Student: How does an antibody grip a surface where acidic side chains, which prefer water, lie among aromatic and aliphatic ones, which prefer burial? This site belongs to a putative HicB family RNase H-like nuclease from Pseudomonadota.

Target: MLEYKGYVGVVEYEPDDKAFHGKVVGLTSDGIHFQGSTADEVETAFQESVDDYLDWCEQDGIEPDRSYSGSIALRVDPAFHRKAVIQAAAEGVSISRWIEHQIEIA

Starting antibody Fv: VH: EVQLVQSGAEVKKPGASVKVSCKASGYTFTKYLMYWVRQAPGQGLEWIGEIKIPNGKTNFNEKFKSRATLTVDTSTSTAYLELSSLRSEDTAVYYCARPFPIYYWGQGTLVTVSS VL: DIQMTQSPSSLSASVGDRVTITCKASQNVKRRLAWFQQKPGKAPKGLIYSINRLESGVPSRFSGSGSGTDFTLTISSLQPEDFATYYCQQGESTPRTFGQGTKVEIK

Predicted complex (target, then binder):
Amino acid sequence: MLEYKGYVGVVEYEPDDKAFHGKVVGLTSDGIHFQGSTADEVETAFQESVDDYLDWCEQDGIEPDRSYSGSIALRVDPAFHRKAVIQAAAEGVSISRWIEHQIEIA
Amino acid sequence: EVQLVQSGAEVKKPGASVKVSCKASGYTFTKYLMYWVRQAPGQGLEWIGEIKIPNGKTNFNEKFKSRATLTVDTSTSTAYLELSSLRSEDTAVYYCARPFPIYYWGQGTLVTVSS
Amino acid sequence: DIQMTQSPSSLSASVGDRVTITCKASQNVKRRLAWFQQKPGKAPKGLIYSINRLESGVPSRFSGSGSGTDFTLTISSLQPEDFATYYCQQGESTPRTFGQGTKVEIK
Repeated sequence: MLEYKGYVGVVEYEPDDKAFHGKVVGLTSDGIHFQGSTADEVETAFQESVDDYLDWCEQDGIEPDRSYSGSIALRVDPAFHRKAVIQAAAEGVSISRWIEHQIEIA
Repeated sequence: EVQLVQSGAEVKKPGASVKVSCKASGYTFTKYLMYWVRQAPGQGLEWIGEIKIPNGKTNFNEKFKSRATLTVDTSTSTAYLELSSLRSEDTAVYYCARPFPIYYWGQGTLVTVSS
Repeated sequence: DIQMTQSPSSLSASVGDRVTITCKASQNVKRRLAWFQQKPGKAPKGLIYSINRLESGVPSRFSGSGSGTDFTLTISSLQPEDFATYYCQQGESTPRTFGQGTKVEIK
């Protein structure tokens, strides 16, 4: 797993190509891919692909997509939904803040 | 999966207008640009113009600027090209495309202009 | 306007051949150079973006190189499915412009 300028890339070896293939994850669309024949090459390709993407966004005045926005959409069992609401209220916080705290202590 | 699905083929007379639609799915429509490109029979690709969907700003190839209009409907994630004062040389396949970093292309819309 | 000139306009080749297509920009286009493949009756398909970045699902026999104004698409070992027309395109300035195309035909 690679990280550069707040973007996360995942890499896997593709035997048919005898190359490492990667993509940037957590984006709202499938947008940034890279590859290389060695670990060093694929890491360089990742960083360059992120830089190219950011340059395109700047040129066109487009806000870059981010791997993680801090926004989560959930669909949970109604019983767990009720439990989260009750627990958040007991602690005097929003359901979002309560969930964030559970993630922090995990 | 990103898809750009365009409206069906059109037959027009010289002097008429045509409006081609391009419905986007599989990505956040309002974060990107949309290009419009055409290809006359047996010819290469010709960029018509673009719309920066976040702010509605457009840029055009000067050849089309007086006759082309680009709009969007963000509620349906649909982009439109309208080309007026059609001539026989406007006969072409018209494509929408999302340009960066990976290009996605619509399937194309044939517009035939004949007397 | 930035003119994109491809060479050759067409070529004949056999399966297994190494094919090289060039694209020359009239002005520096930095890294905003893309390559497309188009088969008859089909929409173009992206191959390479930012000079040398293969798009997802594109075979590794395709490669791109170059900088600034001079760019090359290479197919290291031509396959039957590679007979198509290839276009370069610059995205540095408006109007965005395509090369005139290079048709790769079976010999």

Tutor: Every structure here is computed, and every binding verdict comes from a predicted interface score, not a measurement. H: and L: mark the antibody's heavy and light chains, each numbered sequentially; unprefixed residues are the target's.

Student: Round one combines H:Phe100Pro and H:Ile102Phe in CDR-H3 with L:Gly91Asn in CDR-L3. What changes?

Tutor: Initially H:Phe100 rests against Trp56, Asp60 and Ile62, H:Ile102 meets Gly31 and His33, and L:Gly91 has no steady partner. The trio is predicted to improve binding and becomes the reference, the design we build on. H:Pro100 and L:Asn91 both touch Trp56, the proline adding a backbone hydrogen bond, while H:Phe102 reaches Tyr53. Covering these aromatics may help, though no substitution earns individual credit.

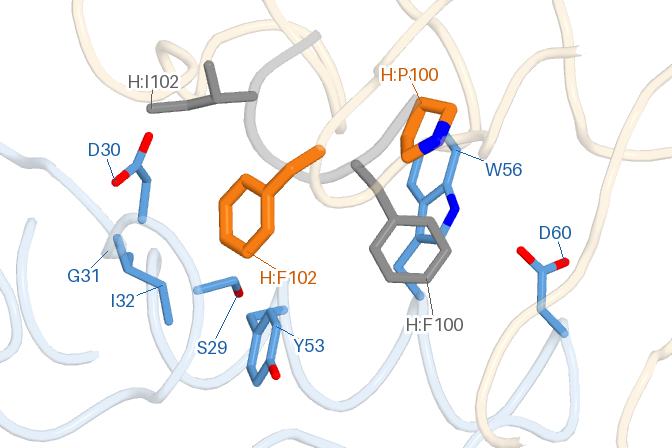
H:Phe100Pro and H:Ile102Phe near Tyr53 and Trp56, with old side chains gray, new ones orange and target residues blue. In every panel, a dashed line is a polar contact in that particular model; the text goes by what most predictions agree on, which may be fewer bonds.

Student: What about H:Ile53Pro, L:Arg53Gln and L:Glu92Arg?

Tutor: H:Ile53, in CDR-H2, lacks steady contacts; L:Arg53, in CDR-L2, forms salt bridges with Glu48 and Asp52; L:Glu92 hydrogen-bonds to Gln59. This variant is far inferior by the score. No reliable pose emerges, so lost charge pairing is only a possible cause.

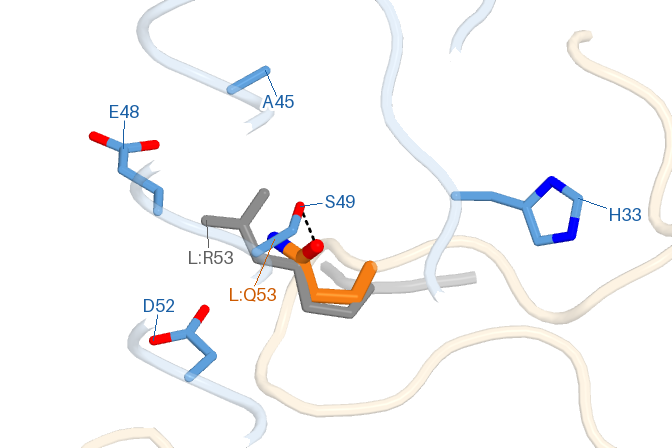
L:Arg53Gln beside Glu48, Ser49 and Asp52.

Student: And L:Glu55Leu alone?

Tutor: This CDR-L2 glutamate only grazes His33. The substitution is expected to enhance affinity and joins the reference. Leucine touches just as little, but H:Lys31 and H:Tyr32 now engage Asp65. Removing negative charge near an acidic target may help; local contacts do not explain the gain.

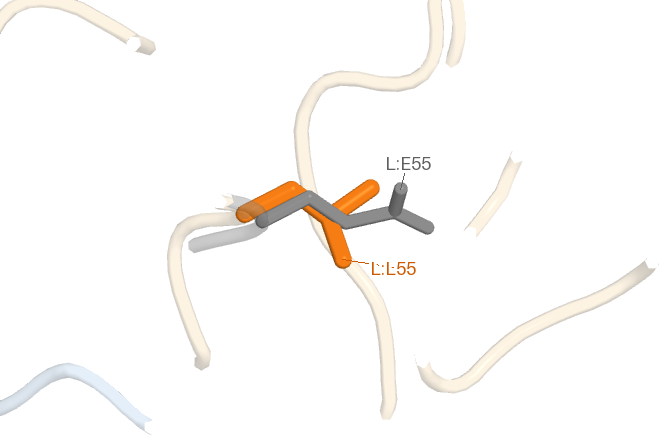
L:Glu55Leu, with no target residue close enough to draw.

Student: Suppose we combine L:Arg32Thr, L:Tyr49Phe, L:Arg53Ile and L:Glu92Gly?

Tutor: L:Arg32, in CDR-L1, contacts Trp56 and Gln59 and pairs with Asp60. Framework L:Tyr49 lies against Tyr53 and Trp56, while L:Arg53 and L:Glu92 hold their earlier partners. The set is predicted to diminish binding sharply, and cannot be placed confidently. Stripping several polar interactions together plausibly costs too much.

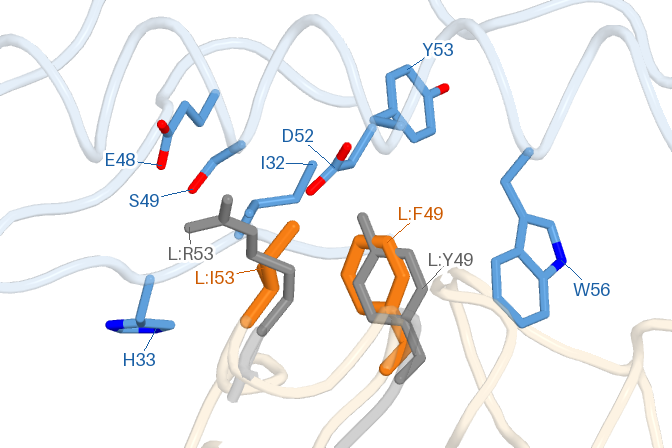
L:Arg53Ile and L:Tyr49Phe near Glu48, Asp52 and Trp56.

Student: Does H:Asn55Asp matter?

Tutor: That CDR-H2 asparagine has no steady partner. Its replacement is predicted to be tolerated, leaving the reference unchanged. Aspartate finds no partner either, probably explaining why its charge matters little.

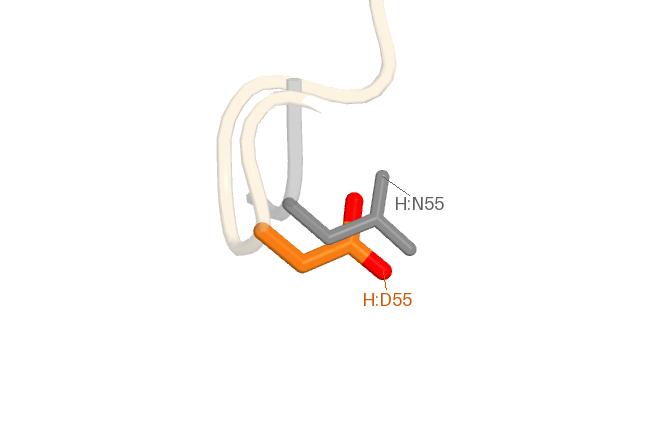
H:Asn55Asp, with no target residue in drawing range.

Student: How do H:Lys52His, H:Tyr104Arg, L:Arg53His and L:Leu55Gln fare?

Tutor: H:Lys52 skims Asp60 and Gly61, H:Tyr104 hydrogen-bonds to Asp30, L:Arg53 bridges its acids, and L:Leu55 brushes His33. The variant is level by the score and is not kept. H:His52 hydrogen-bonds to the backbone of Asp60 and Gly61, and L:His53 to Asp52, but H:Arg104 scarcely reaches Asp30. Gains and losses may cancel.

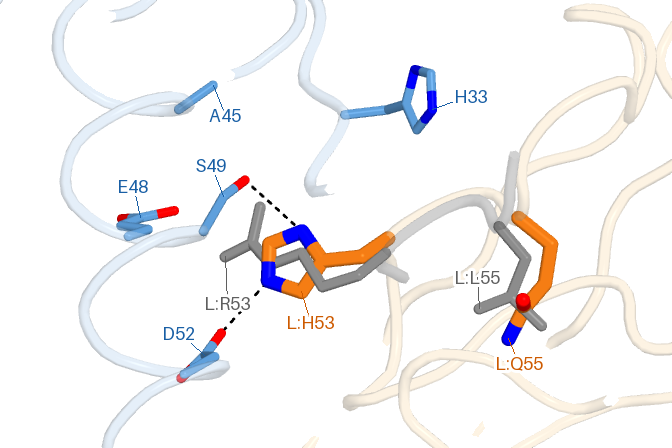
L:Arg53His and L:Leu55Gln with His33, Ser49 and Asp52.

Student: What happens with H:Arg98Gly, H:Pro101Leu, L:Ser50Asn and L:Leu54Glu?

Tutor: H:Pro101 sits on Tyr53, and L:Ser50 on Asp52 and Trp56; H:Arg98 and L:Leu54 only brush Ser29 and His33, respectively. This round is predicted to be severely damaging. Without a trustworthy pose, altered CDR-H3 shape, crowding and charge repulsion remain guesses.

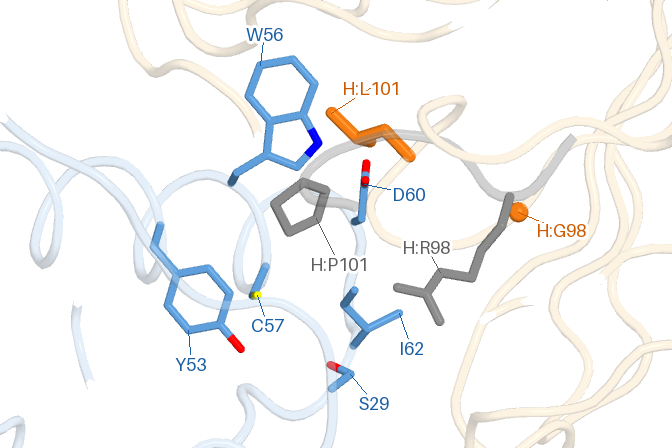
H:Pro101Leu and H:Arg98Gly laid onto the reference pose, near Ser29, Tyr53 and Trp56.

Student: And H:Asn55Asp together with L:Asn52Lys, L:Arg53Trp and L:Glu92Gln?

Tutor: H:Asn55 is unengaged, L:Asn52 hardly reaches Asp52, L:Arg53 pairs with Glu48 and Asp52, and L:Glu92 bonds to Gln59. The combination is predicted to boost binding and becomes the reference. L:Trp53 spreads across Phe34, Ala45, Glu48 and Ser49 and hydrogen-bonds to Asp52, while L:Lys52 takes over the Glu48 salt bridge. L:Gln92 keeps Gln59, and H:Asp55 stays free. Broader packing with charge pairing preserved may explain the collective gain.

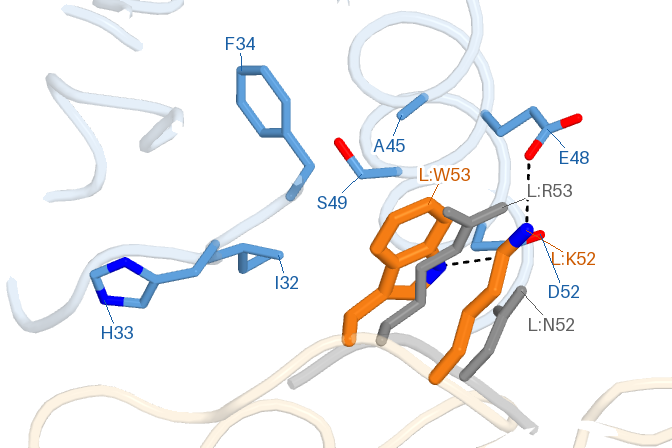
L:Arg53Trp and L:Asn52Lys near Phe34, Ala45, Glu48 and Asp52.

Student: What does L:Arg32Leu do by itself?

Tutor: The arginine lies against Trp56 and Gln59, bonds to the Trp56 backbone and pairs with Asp60. Replacing it is predicted to impair binding. Leucine preserves the packing but neither polar interaction, suggesting that the charged tip contributes in this pose.

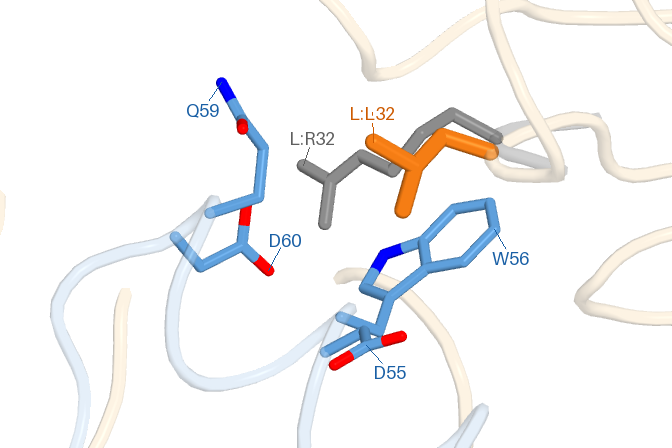
L:Arg32Leu beside Trp56, Gln59 and Asp60.

Student: How about H:Phe102Leu, L:Arg31Ser, L:Arg32Asp and L:Ser56Ile?

Tutor: H:Phe102 nestles among Leu27, Asp30, Ile32 and Tyr53; the arginines pair with Asp52 and Asp60; L:Ser56 bonds to the Gly31 backbone. The set is expected to reduce affinity greatly. Its placement is uncertain, but removing positive charges and adding a negative one probably suits this acidic helix poorly.

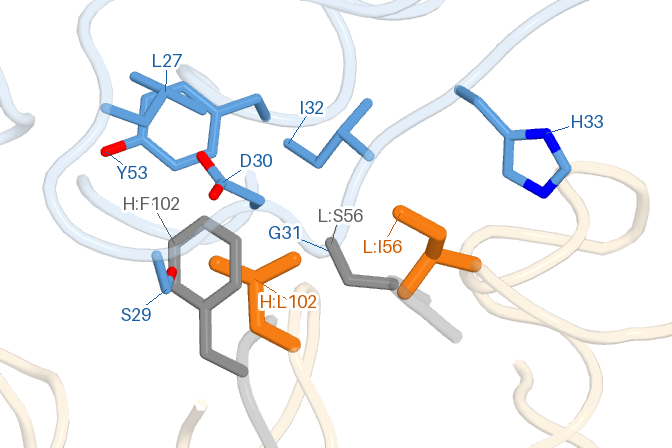
H:Phe102Leu and L:Ser56Ile near Leu27, Gly31, Ile32 and Tyr53.

Student: And H:Arg98Thr?

Tutor: This CDR-H3 arginine merely skims Ser29. The variant is inferior by the score. Threonine makes no steady contact, H:Phe102 loses Ile32, and L:Gln92 loses a hydrogen bond to Gln59. An indirect effect through loop shape or charge is possible.

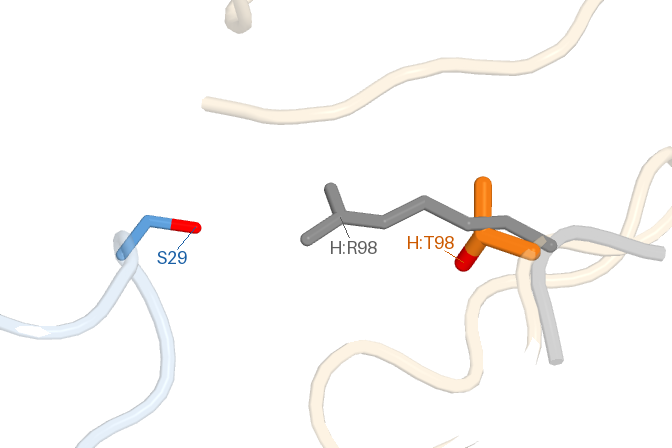
H:Arg98Thr near Ser29.

Student: What follows from H:Ile53Pro, L:Lys30Gly and L:Ser93Asn?

Tutor: None of these loop residues steadily touches the target. Predicted binding is essentially unchanged, and the reference stands. Their replacements are equally unengaged, which suggests that H:Ile53Pro alone does not account for round two.

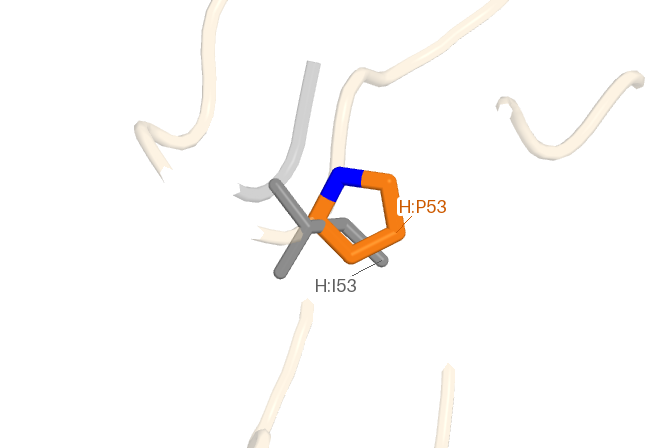
H:Ile53Pro, with no target residue near enough to show.

Student: What about L:Tyr49Lys?

Tutor: The framework tyrosine leans on Trp56. Lysine is predicted to diminish binding. It gains a salt bridge to Asp52, but gives up that packing, and heavy-chain hydrogen bonds to Asp30, Trp56 and Asp65 disappear. Another charge pair apparently cannot replace the ring.

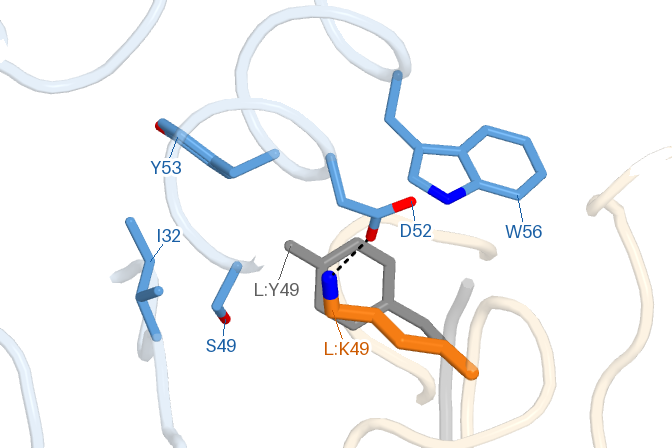
L:Tyr49Lys beside Asp52, Tyr53 and Trp56.

Student: And L:Asn91Ser?

Tutor: The asparagine also touches Trp56. Serine is predicted to be tolerated, though it is not adopted. It maintains that contact, so either small polar side chain seems adequate, even with L:Gln92 losing its hydrogen bonds to Gln59.

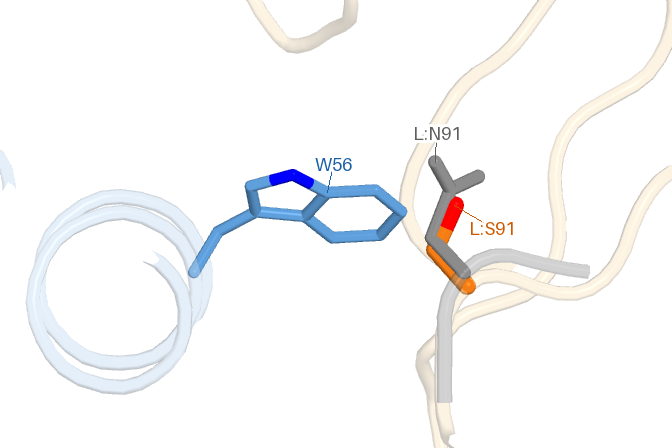
L:Asn91Ser beside Trp56.

Student: Suppose we make H:Arg98Ser, L:Arg32Ile, L:Leu54Phe and L:Leu55Ile?

Tutor: H:Arg98 grazes Ser29, both leucines graze His33, and L:Arg32 holds Trp56, Gln59 and Asp60. The result is comparable by the score, so the reference stays. The pose shifts: L:Ile32 meets Asp55, Trp56 and Gln59, L:Phe54 pairs backbones with His33, and H:Tyr35 bonds to Asp60. These contacts may offset losing the arginines.

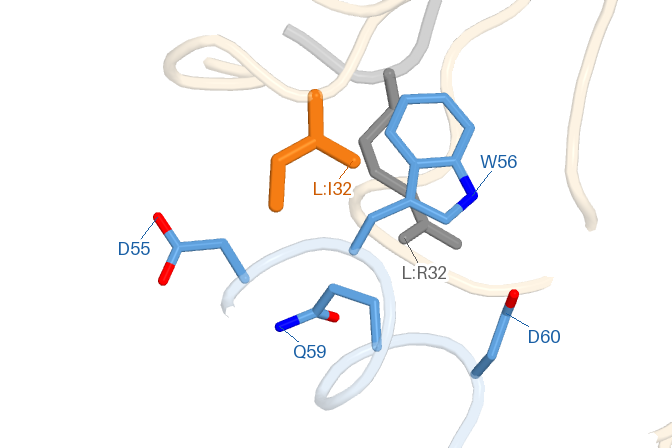
L:Arg32Ile near Asp55, Trp56, Gln59 and Asp60.

Student: What do H:Phe102Trp, L:Arg32Gln and L:Leu33Ser give?

Tutor: H:Phe102 occupies the patch around Ile32 and Tyr53, L:Arg32 pairs with Asp60, and L:Leu33 scarcely meets Trp56. Together they are predicted to impair binding. H:Trp102 adds a hydrogen bond to Ser29, but L:Gln32 lacks the salt bridge and Trp56 backbone bond. That echoes L:Arg32Leu, although the cause is not isolated.

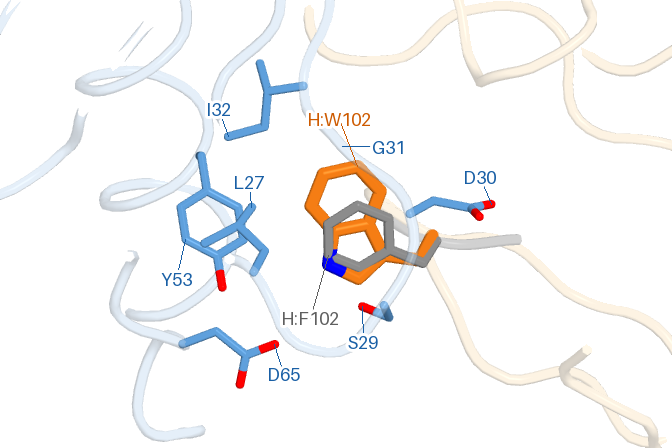
H:Phe102Trp among Leu27, Ser29, Ile32 and Tyr53.

Student: Which design is best overall?

Tutor: The round-eight reference, which also carries the substitutions from rounds one and three. It is far superior to the start by the score, with a moderately confident predicted interface.

Its sequence: VH: EVQLVQSGAEVKKPGASVKVSCKASGYTFTKYLMYWVRQAPGQGLEWIGEIKIPDGKTNFNEKFKSRATLTVDTSTSTAYLELSSLRSEDTAVYYCARPPPFYYWGQGTLVTVSS VL: DIQMTQSPSSLSASVGDRVTITCKASQNVKRRLAWFQQKPGKAPKGLIYSIKWLLSGVPSRFSGSGSGTDFTLTISSLQPEDFATYYCQQNQSTPRTFGQGTKVEIK

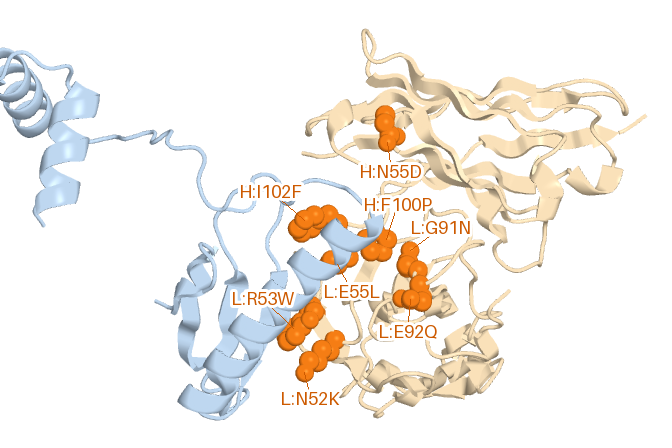
The final complex, with the target pale blue, the binder pale orange and side chains differing from the start as orange spheres.

Student: So what does this target want?

Tutor: The predictions favor covering Trp56 and Tyr53 with rings: H:Pro100, H:Pro101, H:Phe102 and L:Tyr49, supported by a small polar residue at L:91. Around them, they favor positive L:Arg31, L:Arg32 and L:Lys52 facing Asp52, Asp60 and Glu48, with the broad L:Trp53 against the helix. H:Lys31 and H:Tyr32 supply polar partners for Asp65, and H:Tyr104 for Asp30.

Several of these preferences rest on grouped substitutions or modelled contacts alone. Single substitutions most clearly favor leucine over glutamate at L:55, and keeping L:Tyr49, L:Arg32 and H:Arg98. The predictions argue against trading aromatic packing at L:49 for a salt bridge, or removing those arginines without compensating contacts.